Biochemist: The target is a DUF3310 domain protein, and the binder is an antibody Fv.

Target sequence: MEVANTNNRKQIGGSHYEKMTIEPIDFITSNNMGFCEGNIIKYICRYKDKNGGEDLKKAKWYIDFLIKAYE

Starting design: VH: EVQLVQSGAEVKKPGSSVKVSCKASGGSFRNDASSWVRQAPGQGLEWMGAIIPRLGTTNYAQKFQGRVTITADESTSTAYMELSSLRSEDTAVYYCARMDFRMDGFDYWGQGTLVTVSS VL: NFMLTQPHSVSESPGKTVTISCTRSSGNISDNYVQWYQQRPGSAPTTVIYEDDKRPSGVPDRFSGSIDSSSNSASLTISGLKTEDEADYYCQSLDFDREELVFGGGTKLTVL

The two are predicted to dock like this:
């Protein structure tokens, strides 16, 4: 199993994410997930490599949004 | 393949309202966000608001609060944008666009609807 | 609130490379993904870049996007310019705190 190096030289000038072994977009689209569910997964997969707690707050916002639909 | 087809061009008088429709075919209308973006002649793109049809929730740009109403009809896969108290500066092409989780923006656009507001 | 600032126009010869900048006025450009749209005259916009640097199916690989945190900007780079690339280009990002989508002012690309 090869592990992607977070210090990969391919990243230029910004917060560019390393490719994951299974890309979140492939998982989300294969399961026909909706807008909110897809964004939740996107931010959960991104936060360690981009905005940390801010991305978690964004994921939480979409979860809260879904909860309102069941109230 | 998602396709968005909008209603035809309209000519309106100041003070009136306009309601533009956007019928979607293909894709997951109810679960995706439908958005409205306008473009005045010779100007840039301006986001107006969006709806998630399944949830019925809307977000409006602050500039249009109180004048814009966005609705959706799941049975016909059609989104609507109504803009009230029209002024001449509301003359623009109005686009509907589909918002997908993959981006904080749009993956499909309608053909645009010209709304002309003149005396 | 932030603005996205683009140059009003850029021009370059066929076969060459052009870069269009998109600078965020406050907060960090990397906080939200940047999209790029192409709009030919009389037509609706089409997406050429999403999530900073990804291309939708059907968009040639000569279109690329990048983020530069040090200048707080995003860039759209078009190599091997063709006359059909002549269009208006818009960047777009989300203002999450206001729950509004923000477009750049647009850049007219002329291919001469």
């Amino acid at each position: 199993m090869e592990v992607a190096n977070t210090n990969n030289r391919k990243q230029i000038g910004g917060s560019h994410y390393e490719k994951m072994t299974i890309e979140p977009i492939d998982f989300i689209t294969s399961n026909n997930m909706g807008f909110c569910e897809g964004n939740i997964i996107k931010y959960i997969c991104r936060y360690k490599d981009k905005n940390g707690g801010e991305d978690l707050k964004k994921a939480k916002w979409y979860i809260d949004f879904l909860i309102k639909a069941y109230e | 393949e998602v396709q968005l087809v909008q209603s035809g061009a309209e000519v309106k008088k100041p003070g009136s309202s306009v309601k533009v429709s956007c019928k979607a075919s293909g894709g997951s209308f109810r679960n995706d966000a439908s958005s409205w973006v306008r473009q005045a002649p010779g100007q840039g793109l301006e986001w107006m608001g969006a709806i998630i049809p399944r949830l019925g929730t809307t977000n409006y740009a602050q500039k249009f609060q109180g004048r814009v109403t966005i609705t959706a009809d799941e049975s016909t896969s059609t989104a609507y944008m109504e803009l009230s108290s029209l002024r001449s500066e509301d003359t623009a092409v109005y686009y509907c666009a589909r918002m997908d989780f993959r981006m904080d923006g749009f993956d499909y656009w309608g053909q645009g609807t010209l709304v002309t507001v003149s005396s | 609130n932030f603005m996205l600032t683009q140059p009003h126009s850029v021009s370059e010869s066929p076969g060459k490379t052009v870069t269009i900048s998109c600078t965020r006025s406050s907060g960090n450009i990397s906080d939200n993904y940047v999209q790029w749209y192409q709009q030919r005259p009389g037509s609706a916009p089409t997406t050429v870049i999403y999530e900073d640097d990804k291309r939708p199916s059907g968009v040639p690989d000569r279109f690329s996007g990048s983020i530069d945190s040090s200048s707080n900007s995003a860039s759209l780079t078009i190599s091997g310019l063709k006359t059909e690339d002549e269009a208006d280009y818009y960047c777009q990002s989300l203002d999450f705190d206001r729950e509004e989508l923000v477009f750049g002012g647009g850049t007219k690309l002329t291919v001469l």

What does the site look like?

Structural biologist: It is mostly helical, with a few loop residues, and mixes aromatic, aliphatic and charged side chains. All structures and binding outcomes here are computed rather than measured. Numbering runs sequentially along each chain, without an antibody scheme.

Biochemist: The first step is light-chain asparagine 32 to aspartate, in CDR-L1. What happens?

Structural biologist: The starting design has no reliable placement on the target, so the asparagine's contacts are unknown. Predicted binding is about the same, the placement stays uncertain, and the start remains the running best.

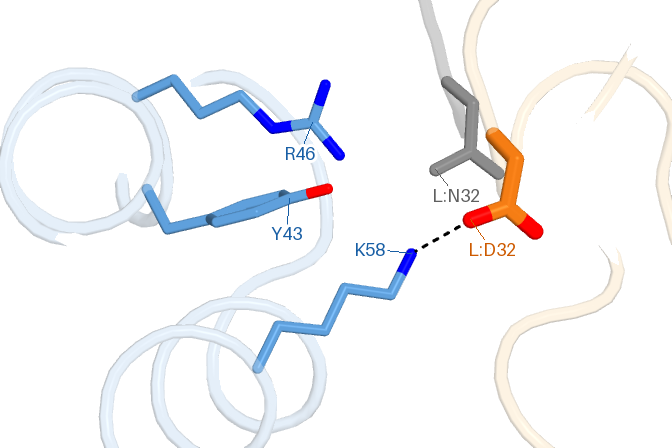
Light-chain asparagine 32 to aspartate, with the old side chain gray, the new one orange, and target Tyr43, Arg46 and Lys58 blue. In every panel, a dashed line is a polar contact in that particular model; the discussion ignores those that don't recur across predictions.

Biochemist: And light-chain serine 30 to aspartate, in the same loop?

Structural biologist: The serine's contacts are equally unknown. The variant ranks about level and is not kept, although the aspartate's backbone hydrogen-bonds to target Asn51.

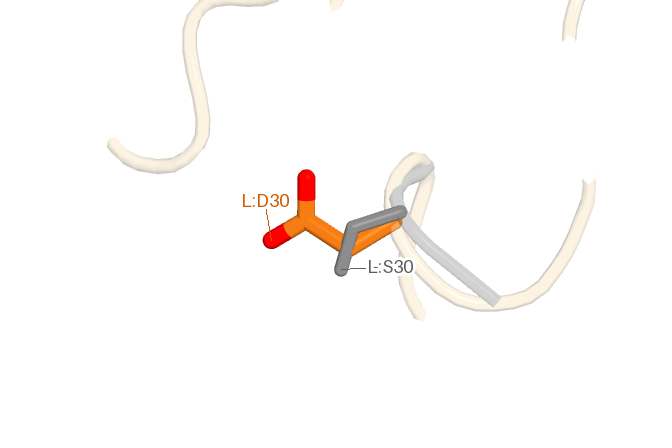
Light-chain serine 30 to aspartate, with the old binder overlaid on the new pose and no target residue near enough to draw.

Biochemist: What about heavy-chain aspartate 32 to tyrosine, in CDR-H1?

Structural biologist: Again there are no dependable starting contacts. This mutation is predicted to strengthen binding and gives a new running best. The tyrosine only grazes target Phe35, so direct contact hardly explains the gain.

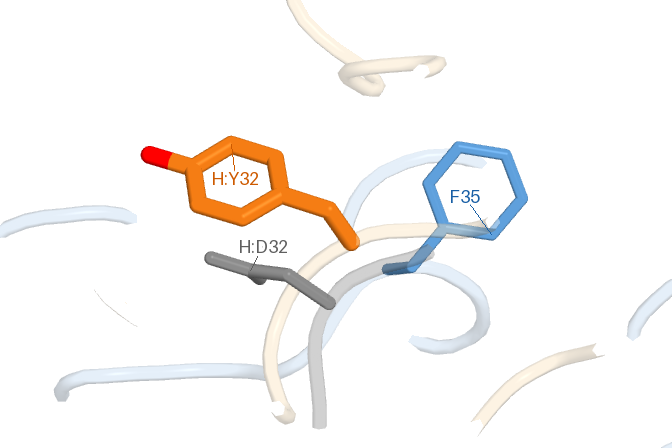
Heavy-chain aspartate 32 to tyrosine, with target Phe35.

Biochemist: Heavy-chain methionine 99 to tyrosine, in CDR-H3?

Structural biologist: The methionine rests against target Phe35. Predicted binding is weaker, so methionine stays. The variant cannot be placed reliably, perhaps because a rigid ring fits poorly where a flexible chain sat.

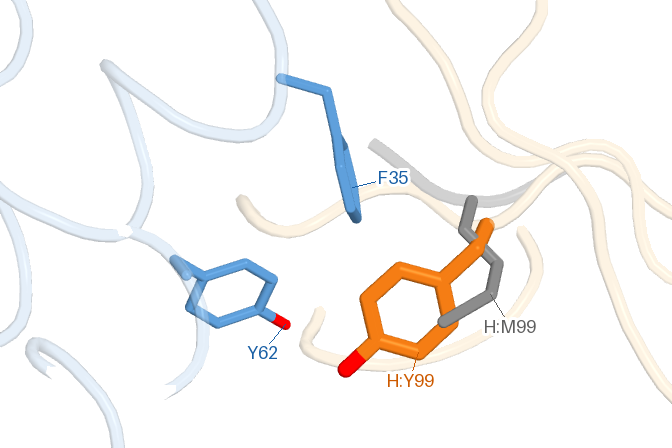
Heavy-chain methionine 99 to tyrosine, overlaid on the earlier pose, with target Phe35 and Tyr62.

Biochemist: How does light-chain serine 30 to lysine fare?

Structural biologist: In the running best, the serine's backbone hydrogen-bonds to target Asn51. The modelled interaction is essentially unchanged, and serine stays. Lysine keeps that bond, while heavy-chain Phe101 loses contact with target Ile25. A contact made through the backbone may explain why neither charge matters here.

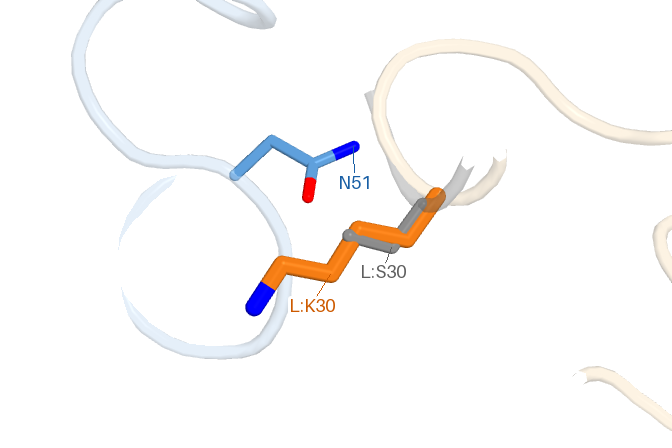
Light-chain serine 30 to lysine, with target Asn51.

Biochemist: And light-chain glutamate 99 to phenylalanine, in CDR-L3?

Structural biologist: The glutamate lies against target Trp61 and hydrogen-bonds to it. The mutation is expected to help and is carried forward. Phenylalanine contacts both target Trp61 and Tyr62, suggesting that this aromatic patch prefers a ring to a carboxylate, which is costly to bury. Other contacts rearrange too: light-chain Phe96 trades target Lys57 for Tyr62, and heavy-chain Thr57 reaches target Ala69.

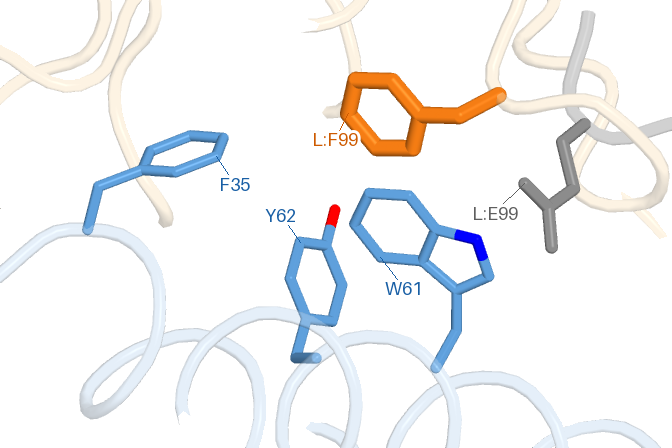
Light-chain glutamate 99 to phenylalanine, with target Phe35, Trp61 and Tyr62.

Biochemist: The next step pairs heavy-chain threonine 57 to serine, in CDR-H2, with heavy-chain arginine 102 to leucine, in CDR-H3. What follows?

Structural biologist: The threonine touches target Phe65 and Ala69, and the arginine touches target Ile25. The pair ranks far worse and is dropped. Serine keeps only Phe65, while leucine contacts target Ile25 and Lys42. Heavy-chain Phe101 loses its backbone hydrogen bond to that lysine, and light-chain Glu51 loses its salt bridge to it. Those losses may matter, but neither mutation can be blamed alone.

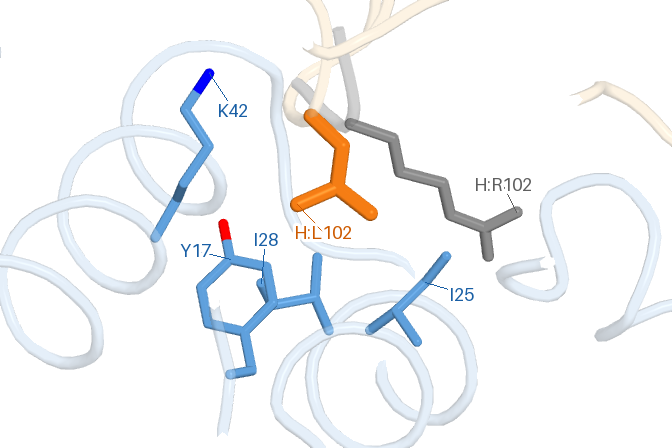
Heavy-chain arginine 102 to leucine, with the old binder overlaid on the new pose beside target Tyr17, Ile25, Ile28 and Lys42.

Biochemist: Light-chain phenylalanine 96 to lysine, in CDR-L3?

Structural biologist: The ring sits among target Tyr43, Lys58, Trp61 and Tyr62. The modelled interaction gets much weaker, so phenylalanine stays. No dependable pose emerges. Lysine probably sacrifices aromatic packing while bringing a positive charge near target Lys58.

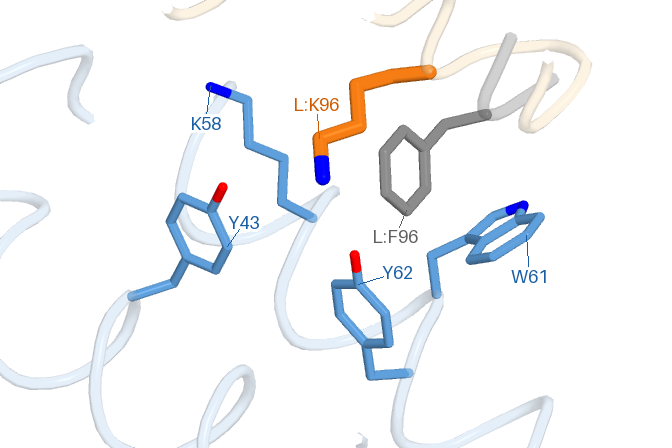
Light-chain phenylalanine 96 to lysine, with target Tyr43, Lys58, Trp61 and Tyr62.

Biochemist: What about heavy-chain alanine 33 to tyrosine with light-chain tyrosine 33 to tryptophan, in CDR-H1 and CDR-L1?

Structural biologist: The alanine contacts target Phe35, and the original tyrosine lies against target Arg46 and hydrogen-bonds to it. Together the mutations are expected to hurt, and neither is kept. Heavy-chain Tyr33 still meets target Phe35, while light-chain Trp33 touches target Lys42 and Arg46 without the hydrogen bond. Extra bulk at either position could be responsible.

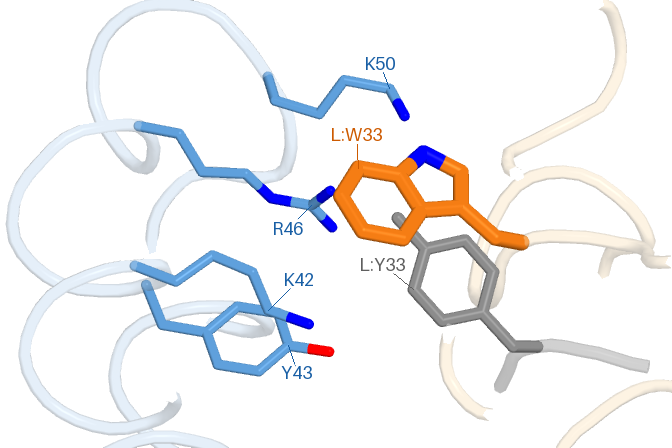
Light-chain tyrosine 33 to tryptophan, with target Lys42, Tyr43, Arg46 and Lys50.

Biochemist: And heavy-chain alanine 33 to isoleucine, alone?

Structural biologist: This replaces the methyl group against target Phe35. It is predicted to weaken binding greatly, so alanine stays. The pose becomes uncertain. Both larger residues tried here appear in poorer variants, which suggests that space is limited.

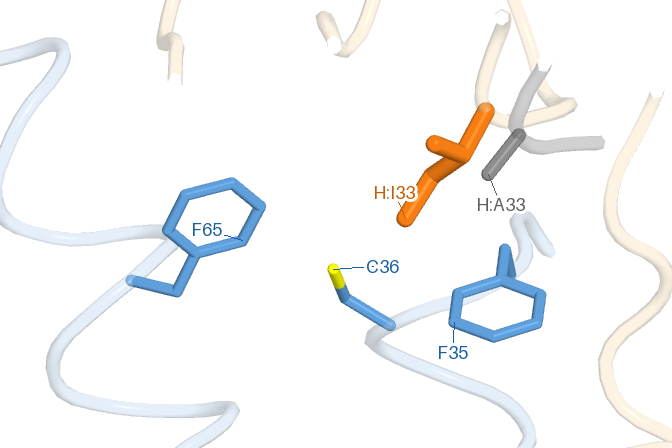
Heavy-chain alanine 33 to isoleucine, with target Phe35, Cys36 and Phe65.

Biochemist: Heavy-chain methionine 103 to glutamate, in CDR-H3?

Structural biologist: The methionine just brushes target Lys42. The variant ranks worse and is set aside. Glutamate also only brushes that lysine, and light-chain Glu51 loses its salt bridge to it. The added charge may disturb its neighbours without gaining a partner of its own.

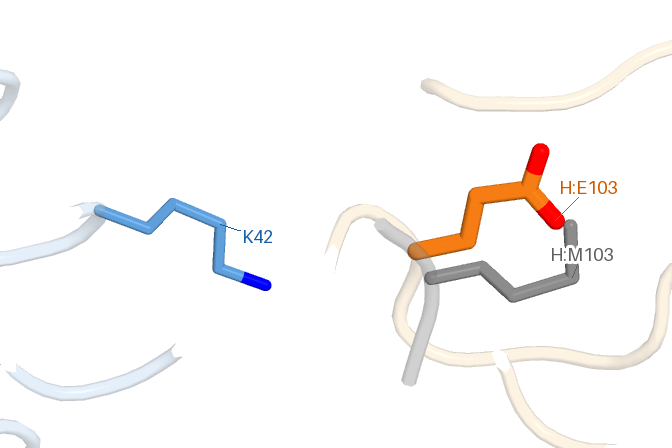
Heavy-chain methionine 103 to glutamate, with target Lys42.

Biochemist: In that loop, what of heavy-chain phenylalanine 101 to asparagine plus heavy-chain arginine 102 to phenylalanine?

Structural biologist: Heavy-chain Phe101 nestles against target Ile25, Ile28, Thr29, Gly38 and Asn39, and its backbone hydrogen-bonds to target Lys42. The arginine touches target Ile25. Predicted binding is far weaker, and both mutations are discarded. The binder shifts, the asparagine finds no lasting contact, and the new ring meets target Pro24 and Lys42. CDR-H2 also loses packing. Removing the well-seated ring is a plausible cause, though this step does not isolate it.

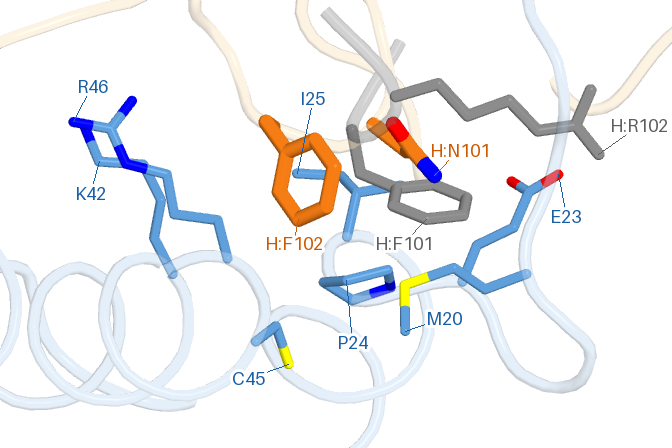
Heavy-chain phenylalanine 101 to asparagine and arginine 102 to phenylalanine, with the old binder overlaid on the new pose near target Pro24, Ile25 and Lys42.

Biochemist: How about heavy-chain methionine 99 to threonine?

Structural biologist: This is again the methionine against target Phe35. The mutation is expected to hurt badly and is not kept. No reliable pose remains. With tyrosine also unfavourable, the position seems to need methionine's reach and flexibility.

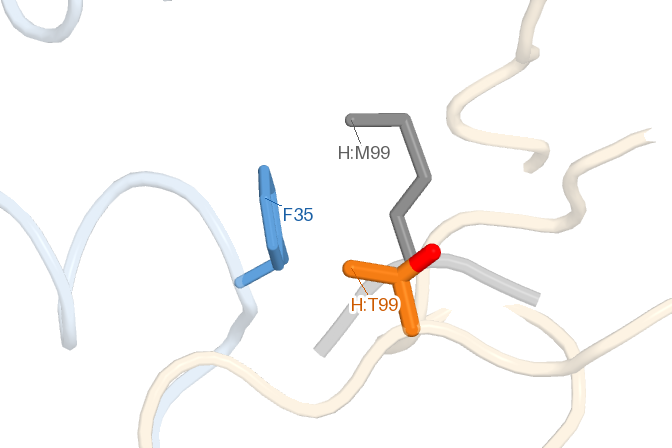
Heavy-chain methionine 99 to threonine, with target Phe35.

Biochemist: And light-chain tyrosine 33 to lysine with light-chain phenylalanine 99 to tryptophan?

Structural biologist: The tyrosine touches and hydrogen-bonds to target Arg46, while the phenylalanine contacts target Trp61 and Tyr62. The modelled interaction gets stronger, and both mutations join the running best. Tryptophan keeps those aromatic contacts, adds target Phe35 and hydrogen-bonds to target Tyr62. Lysine sits near the like-charged target Arg46. The larger ring may outweigh that repulsion, but their separate effects are unknown.

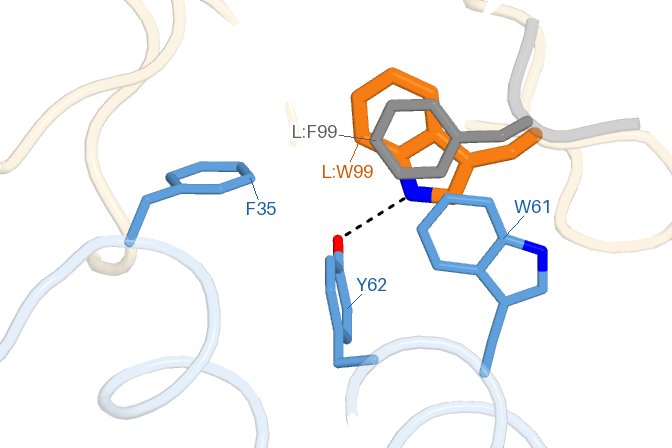
Light-chain phenylalanine 99 to tryptophan, with target Phe35, Trp61 and Tyr62.

Biochemist: Heavy-chain aspartate 104 to tyrosine, in CDR-H3?

Structural biologist: The aspartate forms a salt bridge with target Lys42 and a hydrogen bond with target Tyr43. The variant ranks far worse, so aspartate stays. Its placement is uncertain, but a bulky neutral ring presumably cannot replace a compact carboxylate serving both partners.

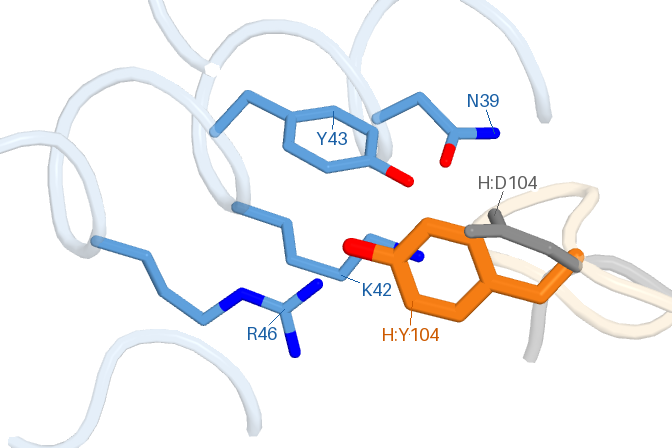
Heavy-chain aspartate 104 to tyrosine, overlaid on the earlier pose, with target Asn39, Lys42, Tyr43 and Arg46.

Biochemist: What about heavy-chain asparagine 59 to aspartate, in CDR-H2, with light-chain glutamate 100 to tyrosine, in CDR-L3?

Structural biologist: The asparagine grazes target Trp61, and the glutamate has no persistent target contact. Predicted binding is stronger, and both mutations are kept. Aspartate rests against target Phe65, while tyrosine also lacks a steady partner. Heavy-chain Thr57 gains a hydrogen bond to the backbone of target Phe65, and light-chain Asp31 no longer sits close to the like-charged target Glu54. The benefit may be indirect and cannot be assigned to either mutation.

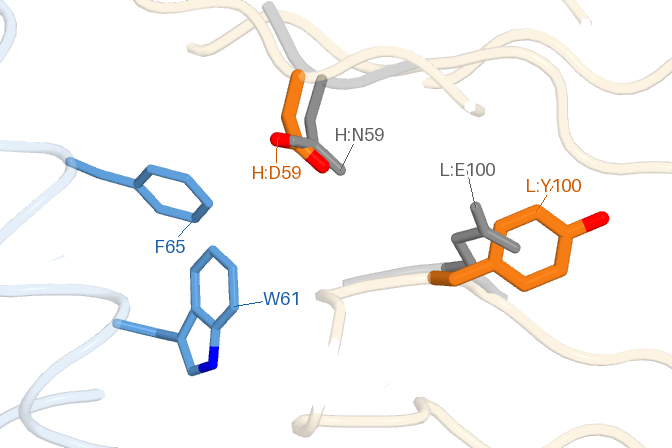
Heavy-chain asparagine 59 to aspartate and light-chain glutamate 100 to tyrosine, with target Trp61 and Phe65.

Biochemist: Which design is best overall?

Structural biologist: That one, which ranks far better than the start and has a confidently predicted interface. It carries heavy-chain Tyr32 and Asp59, and light-chain Lys33, Trp99 and Tyr100.

Final design: VH: EVQLVQSGAEVKKPGSSVKVSCKASGGSFRNYASSWVRQAPGQGLEWMGAIIPRLGTTDYAQKFQGRVTITADESTSTAYMELSSLRSEDTAVYYCARMDFRMDGFDYWGQGTLVTVSS VL: NFMLTQPHSVSESPGKTVTISCTRSSGNISDNKVQWYQQRPGSAPTTVIYEDDKRPSGVPDRFSGSIDSSSNSASLTISGLKTEDEADYYCQSLDFDRWYLVFGGGTKLTVL

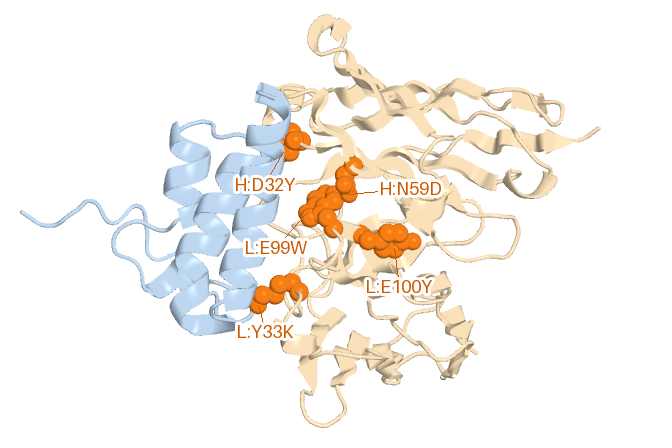
The whole final complex, with the target pale blue, the binder pale orange and side chains that differ from the start as orange spheres.

Biochemist: So what does this target want from a binder?

Structural biologist: The predictions favour aromatic rings at light-chain positions 96 and 99, against the patch around target Trp61 and Tyr62. Beside target Phe35, they favour small heavy-chain Ala33 and flexible heavy-chain Met99, with tyrosine preferred to aspartate at heavy-chain position 32. Heavy-chain Asp104 supplies the carboxylate for target Lys42 and Tyr43. Heavy-chain Phe101 covers the surface around target Ile25 and Ile28 and appears worth keeping, though it is only changed as part of a pair.

They argue against charges on the aromatic patch, bulk at heavy-chain position 33, and replacing the CDR-H3 residues that meet the target. Charge alone offers no predicted gain at light-chain positions 30 and 32, and an acid merely near target Lys42, as at heavy-chain position 103, is expected to hurt.